How do you hold on to a patch of helical surface where oily and charged side chains sit side by side? Leucines and a phenylalanine offer carbon to bury, but their neighbours include an arginine, a lysine and a glutamate, which are costly to take out of water. That is the problem posed by this site on the BRCT domain of mouse DNA polymerase lambda.

Here is the target: EARGWLSSLRAHIMPAGIGRARAELFEKQIIHHGGQVCSAQAPGVTHIVVDEDMDYERALRLLRLPQLPPGAQLVKSTWLSLCLQEGRLTDTEGFSL

And here is our starting minibinder, 86 residues long: SRLRRLLDELVAAANDRPRFIRVQDRLAEALLEANKAARRGEKVPGEPPASDPAYRRLRHKAMLMLLQHGGNYEAMKRAAREIAAQ

Computed backbone of the complex, before any changes:
Amino acid sequence: EARGWLSSLRAHIMPAGIGRARAELFEKQIIHHGGQVCSAQAPGVTHIVVDEDMDYERALRLLRLPQLPPGAQLVKSTWLSLCLQEGRLTDTEGFSL
Amino acid sequence: SRLRRLLDELVAAANDRPRFIRVQDRLAEALLEANKAARRGEKVPGEPPASDPAYRRLRHKAMLMLLQHGGNYEAMKRAAREIAAQ
Repeated sequence: EARGWLSSLRAHIMPAGIGRARAELFEKQIIHHGGQVCSAQAPGVTHIVVDEDMDYERALRLLRLPQLPPGAQLVKSTWLSLCLQEGRLTDTEGFSL
Repeated sequence: SRLRRLLDELVAAANDRPRFIRVQDRLAEALLEANKAARRGEKVPGEPPASDPAYRRLRHKAMLMLLQHGGNYEAMKRAAREIAAQ
């Protein structure tokens, strides 16, 4: 398989608000473009992808985490949508929680 | 096709948010099945062949809609109507 432009992405997709099947579509797209899908607690998680209407505190409660893992950021699913539309890993500014 | 019928159902559910969300999930599931079959060179029973150009376009547009507009109920309704009209 061709080397993917998401190879630095190690992501957890939270299905709350997004929907389970749609979350799986995102996961398949991540894998297709060379990224990895993992749990929010996995070592080296880079991004935790959440619904557009999610907020920071609610995301942590749903994940049962007292704080984000080191090196991870919470980003809105619309960021990942933009990446897929653009075919490249875009800046997360404006999409971070 | 099942994808076409689910799109029509999604448009029909435009004023019923709980139903709209359920049909959206069913559409995503059907699309996952269709994409899996296409990767394996298989046909989903009752659907066009994966290589059929109109079916490929429908699968692609539905996937983009679900990925680009999911979580924005109004954008989803608009996109679903546009695809269904084709």

Every structure and binding effect I describe is computed, not measured.

At the outset, the binder's second helix lays Ala28, Leu31 and Leu32 against a patch formed by target Ala21, Glu24 and Leu25. Its third helix brings Met63, Leu66 and Leu67 to target Arg22, Leu25, Phe26, Gln29 and Ser81. Each variant is built on the best design so far, which I call the baseline, and judged against it.

## Variant 1: Glu29 and Leu32

If I have to sum up aspartate in place of Glu29 plus methionine in place of Leu32 in a word, the prediction is "worse". In the baseline, binder Leu32 rests on target Ala21, Glu24 and Leu25, while binder Glu29 only grazes that alanine. The variant cannot be placed reliably on the target, so I can't say which substitution is responsible. We keep the starting design.

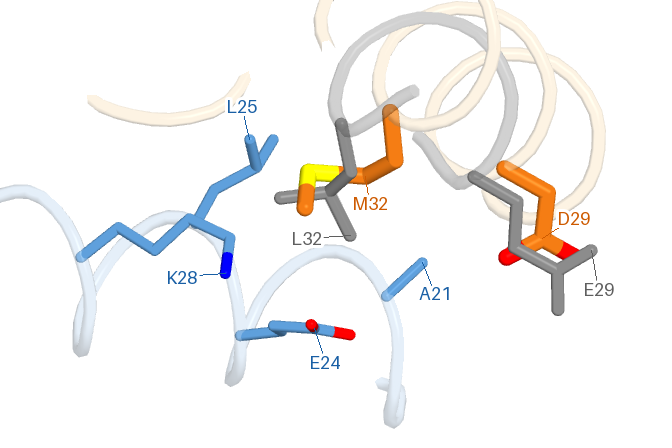
Methionine in place of Leu32 and aspartate in place of Glu29, with old side chains gray, new ones orange, and target Ala21, Glu24, Leu25 and Lys28 blue. The close-ups each come from a single predicted structure, whose polar contacts are dashed; a bond that most other predictions lack is treated as absent in the text.

## Variant 2: Leu67

With valine in place of Leu67, the interface is predicted to become far stronger. The leucine lies against target Leu25 and Phe26, with a backbone hydrogen bond to Ser81. Valine keeps all that and adds target Gln29 and Leu84, while binder Gln68 settles against target Gln85. How does a smaller residue touch more? My inference is that it lets the helix sit closer. Val67 joins the baseline.

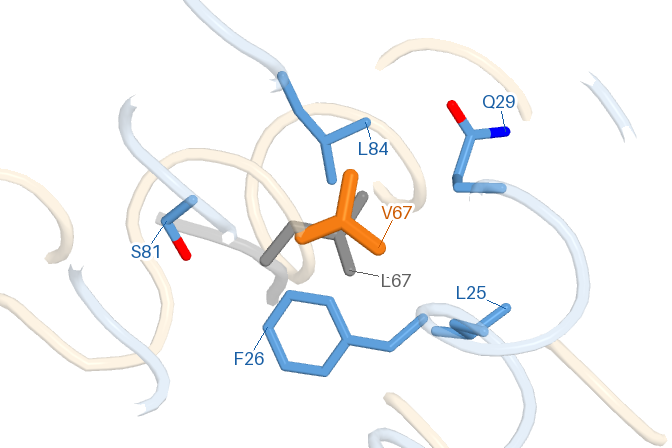
Valine in place of Leu67, with target Leu25, Phe26, Gln29, Ser81 and Leu84.

## Variant 3: Gln24 and Met63

Next, lysine in place of Gln24 and glutamine in place of Met63. Computed verdict: a large loss. Binder Gln24 just brushes target Arg22, and lysine puts a positive charge beside that positive arginine. Binder residue 63 shifts from target Gln29 to Leu25, while binder Leu31 loses target Leu25 and Val67 loses target Gln29. Repulsion, disturbed packing or both could be the cause. Neither substitution stays.

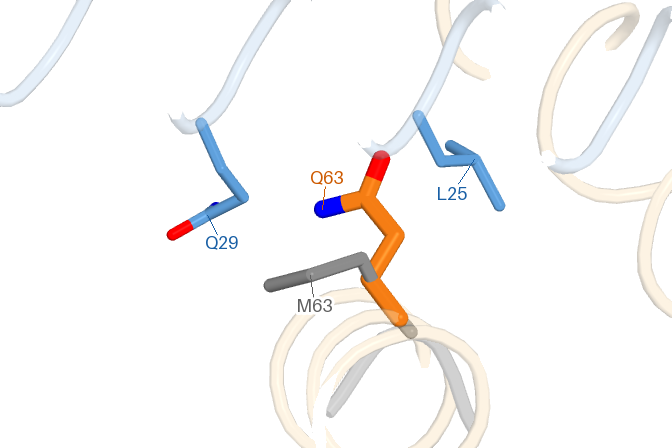
Glutamine in place of Met63, with target Leu25 and Gln29.

## Variant 4: Gln68

Against the target, the form with methionine in place of Gln68 is predicted to perform worse than the baseline. Both side chains lie against target Leu84 and Gln85, and methionine even adds a backbone hydrogen bond to the latter. The contacts don't explain this loss. We keep the glutamine.

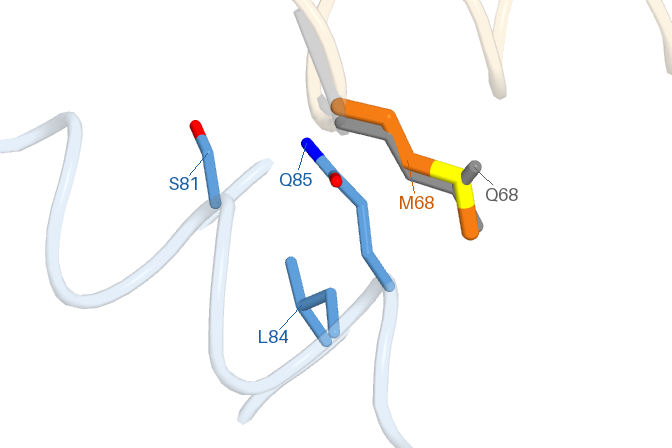
Methionine in place of Gln68, with target Ser81, Leu84 and Gln85.

## Variant 5: Leu31

Valine in place of Leu31 on the binder: predicted binding goes up sharply. Either residue touches target Leu25, so look at the neighbours. Binder Ala28 now meets target Arg22, and binder Lys36 forms a salt bridge with target Glu24. Perhaps the shorter side chain lets the second helix settle where those contacts come within reach. The baseline now carries Val31 and Val67.

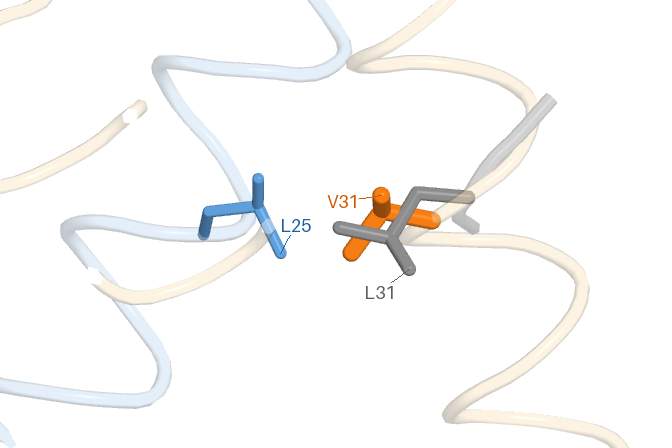
Valine in place of Leu31, with target Leu25.

## Variant 6: Ala28 and Val67

My summary of tyrosine in place of Ala28 with phenylalanine in place of Val67 is "much worse", as modelled. Binder Ala28 sits against target Ala21 and Arg22, and Val67 nestles among target Leu25, Phe26, Gln29 and Leu84. With both rings present, no dependable arrangement emerges. Crowding is plausible, though I can't assign it to either position. The baseline stands.

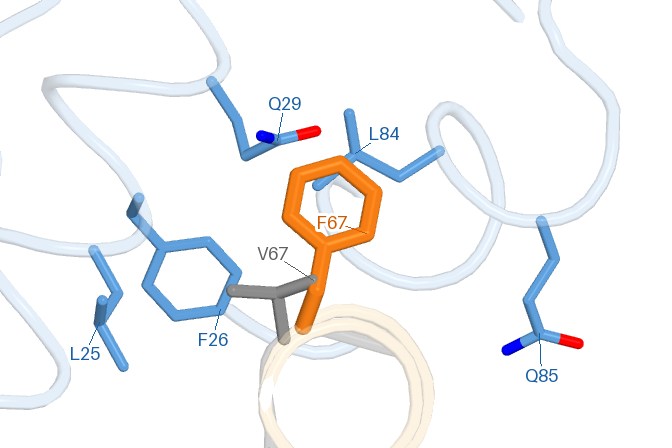
Phenylalanine in place of Val67, laid onto the earlier design's pose, with target Leu25, Phe26, Gln29, Leu84 and Gln85.

## Variant 7: Ser51

With glycine in place of Ser51, the interface is expected to be neither stronger nor weaker. This binder position lies in a loop, and neither residue makes lasting contact with the target, which probably explains the indifference. Serine stays.

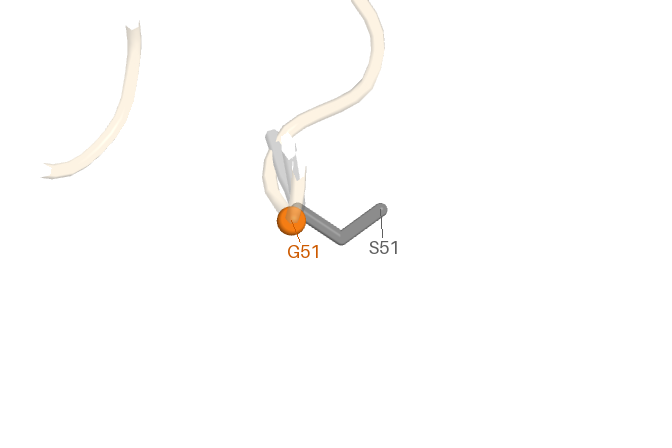
Glycine in place of Ser51, with no target residue near enough to draw.

## Variant 8: Gly70

Now glutamate in place of Gly70. Predicted verdict: a loss. This loop glycine hardly reaches target Arg22. Glutamate forms a salt bridge with it, lies against it and target Phe26, and makes a backbone hydrogen bond to target Ser81. Binder Asp25 pairs with the arginine too.

But the new carboxylate also approaches target Asp51, and binder Ala28 comes away from target Ala21 and Arg22. I suspect that repulsion, or giving up glycine's backbone freedom, outweighs the added contacts. We keep glycine.

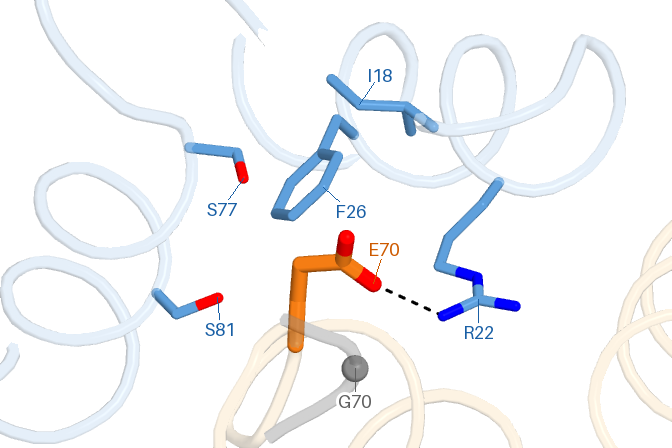
Glutamate in place of Gly70, with target Ile18, Arg22, Phe26, Ser77 and Ser81.

## Variant 9: Glu29

The form with leucine in place of Glu29 performs far worse than the baseline in the prediction. By now, binder Glu29 rests against target Ala21, whereas leucine only skims it. Binder Ala28 also loses target Arg22, and Val31 loses target Leu25, suggesting that the second helix has shifted. A greasier side chain does not guarantee closer packing, and we leave this one behind.

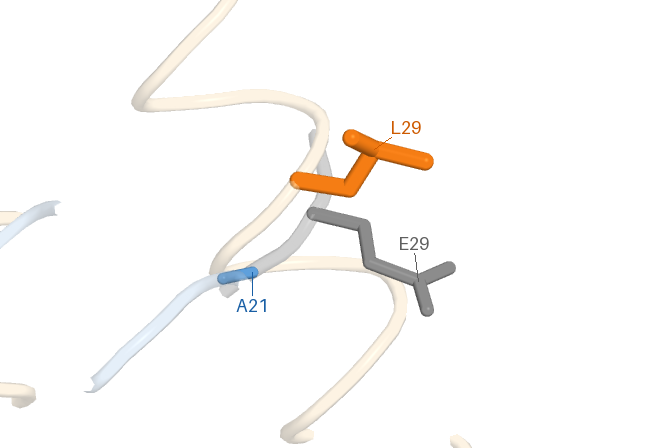
Leucine in place of Glu29, with target Ala21.

## Variant 10: Glu29 and Val67

Proline in place of Glu29 and phenylalanine in place of Val67: computed binding falls steeply. The original residues touch target Ala21 and the patch around target Phe26, respectively, but the variant gives no trustworthy structure of the complex to compare. Proline lacks the amide hydrogen a helix uses, and phenylalanine may be too bulky. Either could do the damage, and neither goes forward.

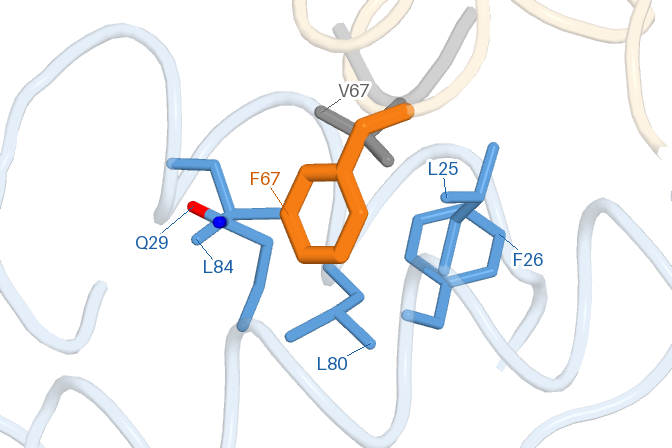
Phenylalanine in place of Val67, superimposed on the earlier design's pose, with target Leu25, Phe26, Gln29, Leu80 and Leu84.

## Variant 11: Leu32

For aspartate in place of Leu32, the short version of the prediction is "far worse". Leucine covers target Ala21, Glu24 and Leu25. Aspartate gives up that packing and sets a negative charge near the same glutamate. We probably pay twice, in lost hydrophobic burial and in repulsion. Leucine remains.

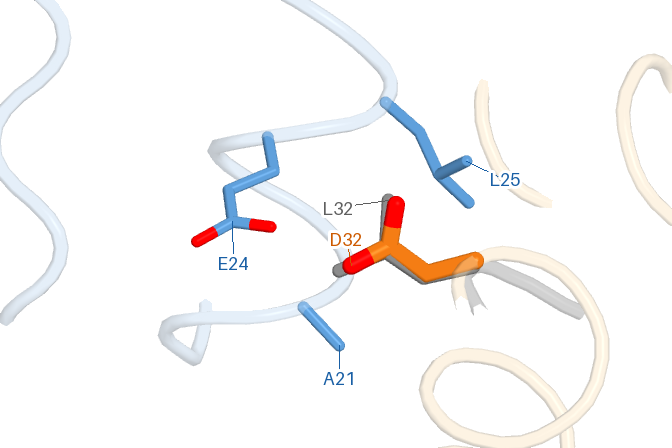
Aspartate in place of Leu32, with target Ala21, Glu24 and Leu25.

## Variant 12: Val31 and Gly71

With tyrosine in place of Val31 and arginine in place of Gly71, the modelled interface becomes much weaker. Tyrosine, like valine, contacts target Leu25. The loop glycine only brushes target Arg22, Glu52 and Thr78. Arginine hydrogen-bonds to the backbone of target Gly17, pairs with Asp51 and leans on Glu52, but also nears the target's positive Arg22.

Elsewhere, binder Arg17 gains salt bridges to target Glu52 and Asp53, and binder Gln24 meets target Arg22. Meanwhile, binder Glu29 loses target Ala21, and binder Lys36 loses its bridge to target Glu24. I read this as a shift into a less favorable position, which either substitution might drive. The baseline is unchanged.

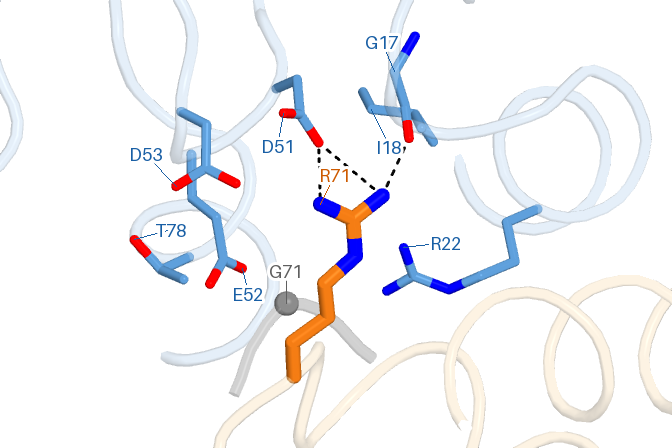
Arginine in place of Gly71, with target residues including Gly17, Arg22, Asp51 and Glu52.

## Variant 13: Ala28 and Gln68

Take phenylalanine in place of Ala28 and valine in place of Gln68. Modelled verdict: a heavy loss. In the baseline, the alanine fits against target Ala21 and Arg22, while the glutamine contacts target Leu84 and Gln85, with a backbone hydrogen bond to the latter. The variant's placement is too uncertain to interpret. A ring at binder position 28 is again a suspect, but again it has company. We keep neither substitution.

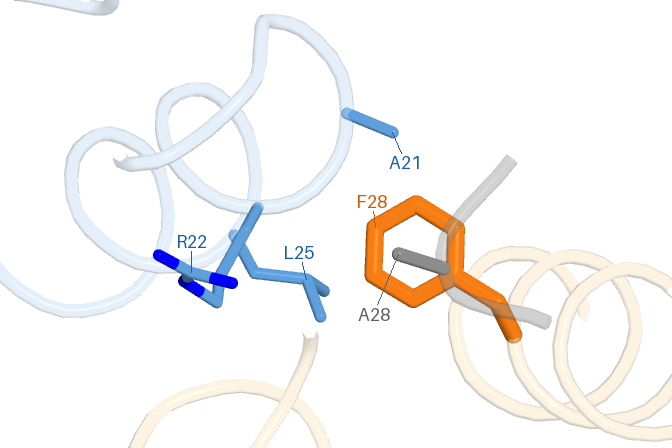
Phenylalanine in place of Ala28, with target Ala21, Arg22 and Leu25.

## Variant 14: Met63

Against the target, the binder with phenylalanine in place of Met63 is expected to fare far worse than the baseline. The ring keeps methionine's contact with target Gln29 and adds Leu25. However, binder Val67 loses target Gln29 and Leu84, and binder Gln68 loses its backbone hydrogen bond to target Gln85. A rigid ring may prop the third helix away where flexible methionine lets it settle. Methionine stays.

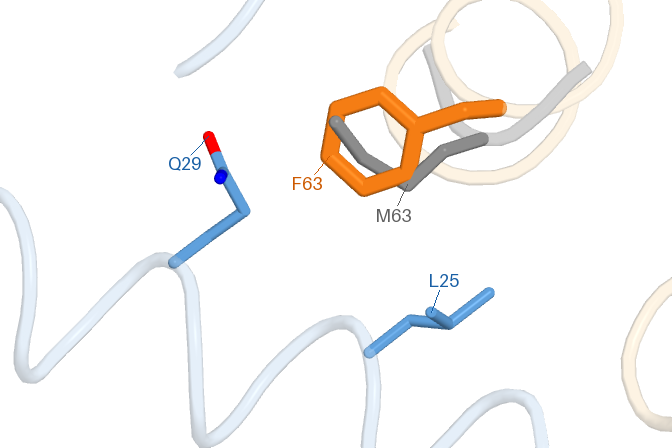
Phenylalanine in place of Met63, with target Leu25 and Gln29.

## Variant 15: Leu66

Phenylalanine in place of Leu66 on the binder: predicted binding drops a long way. Leucine lies against target Arg22 and Leu25, and with phenylalanine there is no convincing bound arrangement. The space may be too tight for a ring, though I have no new contacts to confirm that. We retain leucine.

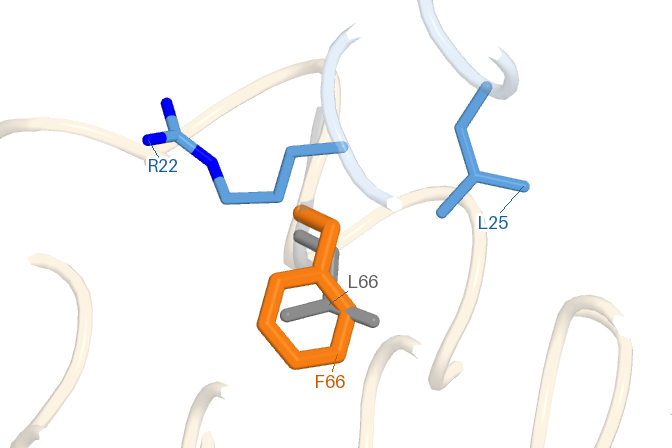
Phenylalanine in place of Leu66, with target Arg22 and Leu25.

## Variant 16: Asn35 and Arg39

One word for valine in place of Asn35 with glutamate in place of Arg39? The prediction says "better". On the binder's second helix, Asn35 scarcely meets target Leu25, and Arg39 holds a positive charge near target Lys28. Now valine lies against that lysine, and glutamate forms a salt bridge with it.

Binder Leu32 and Lys36 also close in on the lysine, and binder Leu66 gains a backbone hydrogen bond to target Arg22, although binder Ala28 loses its packing. Lysine has a hydrocarbon stem and a charged tip, and this pair seems to suit both. I can't divide the credit, and both substitutions enter the baseline.

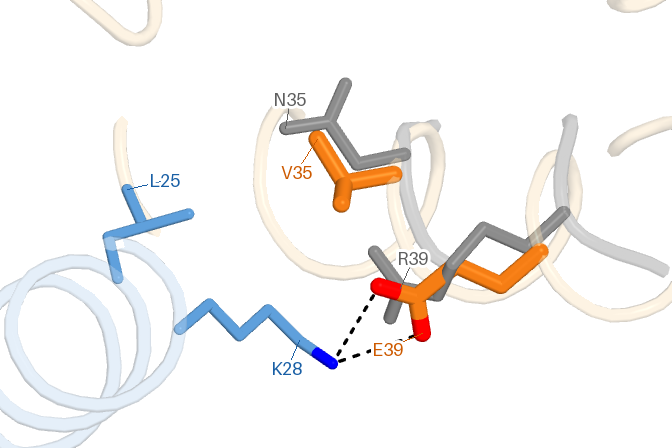
Valine in place of Asn35 and glutamate in place of Arg39, with target Leu25 and Lys28.

## Variant 17: Glu29

With isoleucine in place of Glu29, the predicted interface is about as strong as before. Both residues contact target Ala21, though binder Lys36 stops packing against target Lys28. Recall that leucine here is costly on an earlier baseline. Side-chain shape or the changed surroundings could account for the difference, but the negative charge appears dispensable in this setting. Glutamate stays.

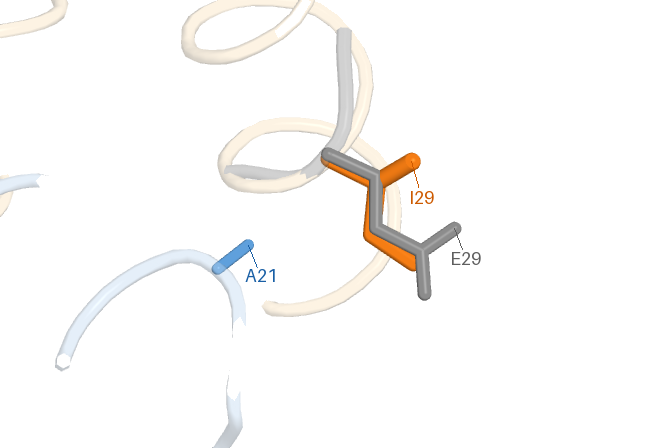
Isoleucine in place of Glu29, with target Ala21.

## What this target wants

The best design overall is variant 16, predicted to bind far better than the start. It carries valine in place of each of Leu31, Asn35 and Leu67, and glutamate in place of Arg39.

Here is its sequence: SRLRRLLDELVAAANDRPRFIRVQDRLAEAVLEAVKAAERGEKVPGEPPASDPAYRRLRHKAMLMLVQHGGNYEAMKRAAREIAAQ

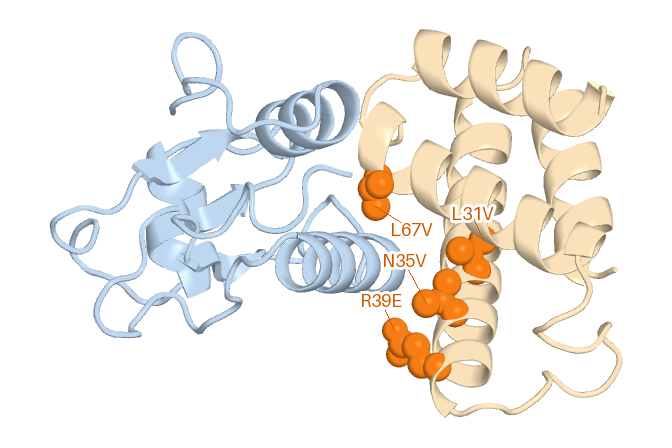
The whole final complex, with the target pale blue, the binder pale orange, and side chains that differ from the start as orange spheres.

The predictions favor two helices presenting compact, nonpolar side chains around target Leu25 and Phe26. The clearest preferences are for valine over leucine at binder positions 31 and 67, each tested alone. Around them, the favored binder keeps leucine at 32 and 66, flexible methionine at 63, and glutamine at 68 against target Leu84 and Gln85. At the charged edge, binder Lys36 pairs with target Glu24, while binder Val35 and Glu39, favored as a pair, meet target Lys28.

The predictions discourage phenylalanine at binder positions 63 and 66, and acidic residues at 32 and 70, where they approach the target's own acids. Rings at 28, 31 and 67 are suspect too, though they appear only alongside other substitutions, and position 29 deserves care. What comes out ahead is a close aliphatic fit in the middle, with opposite charges meeting at the rim.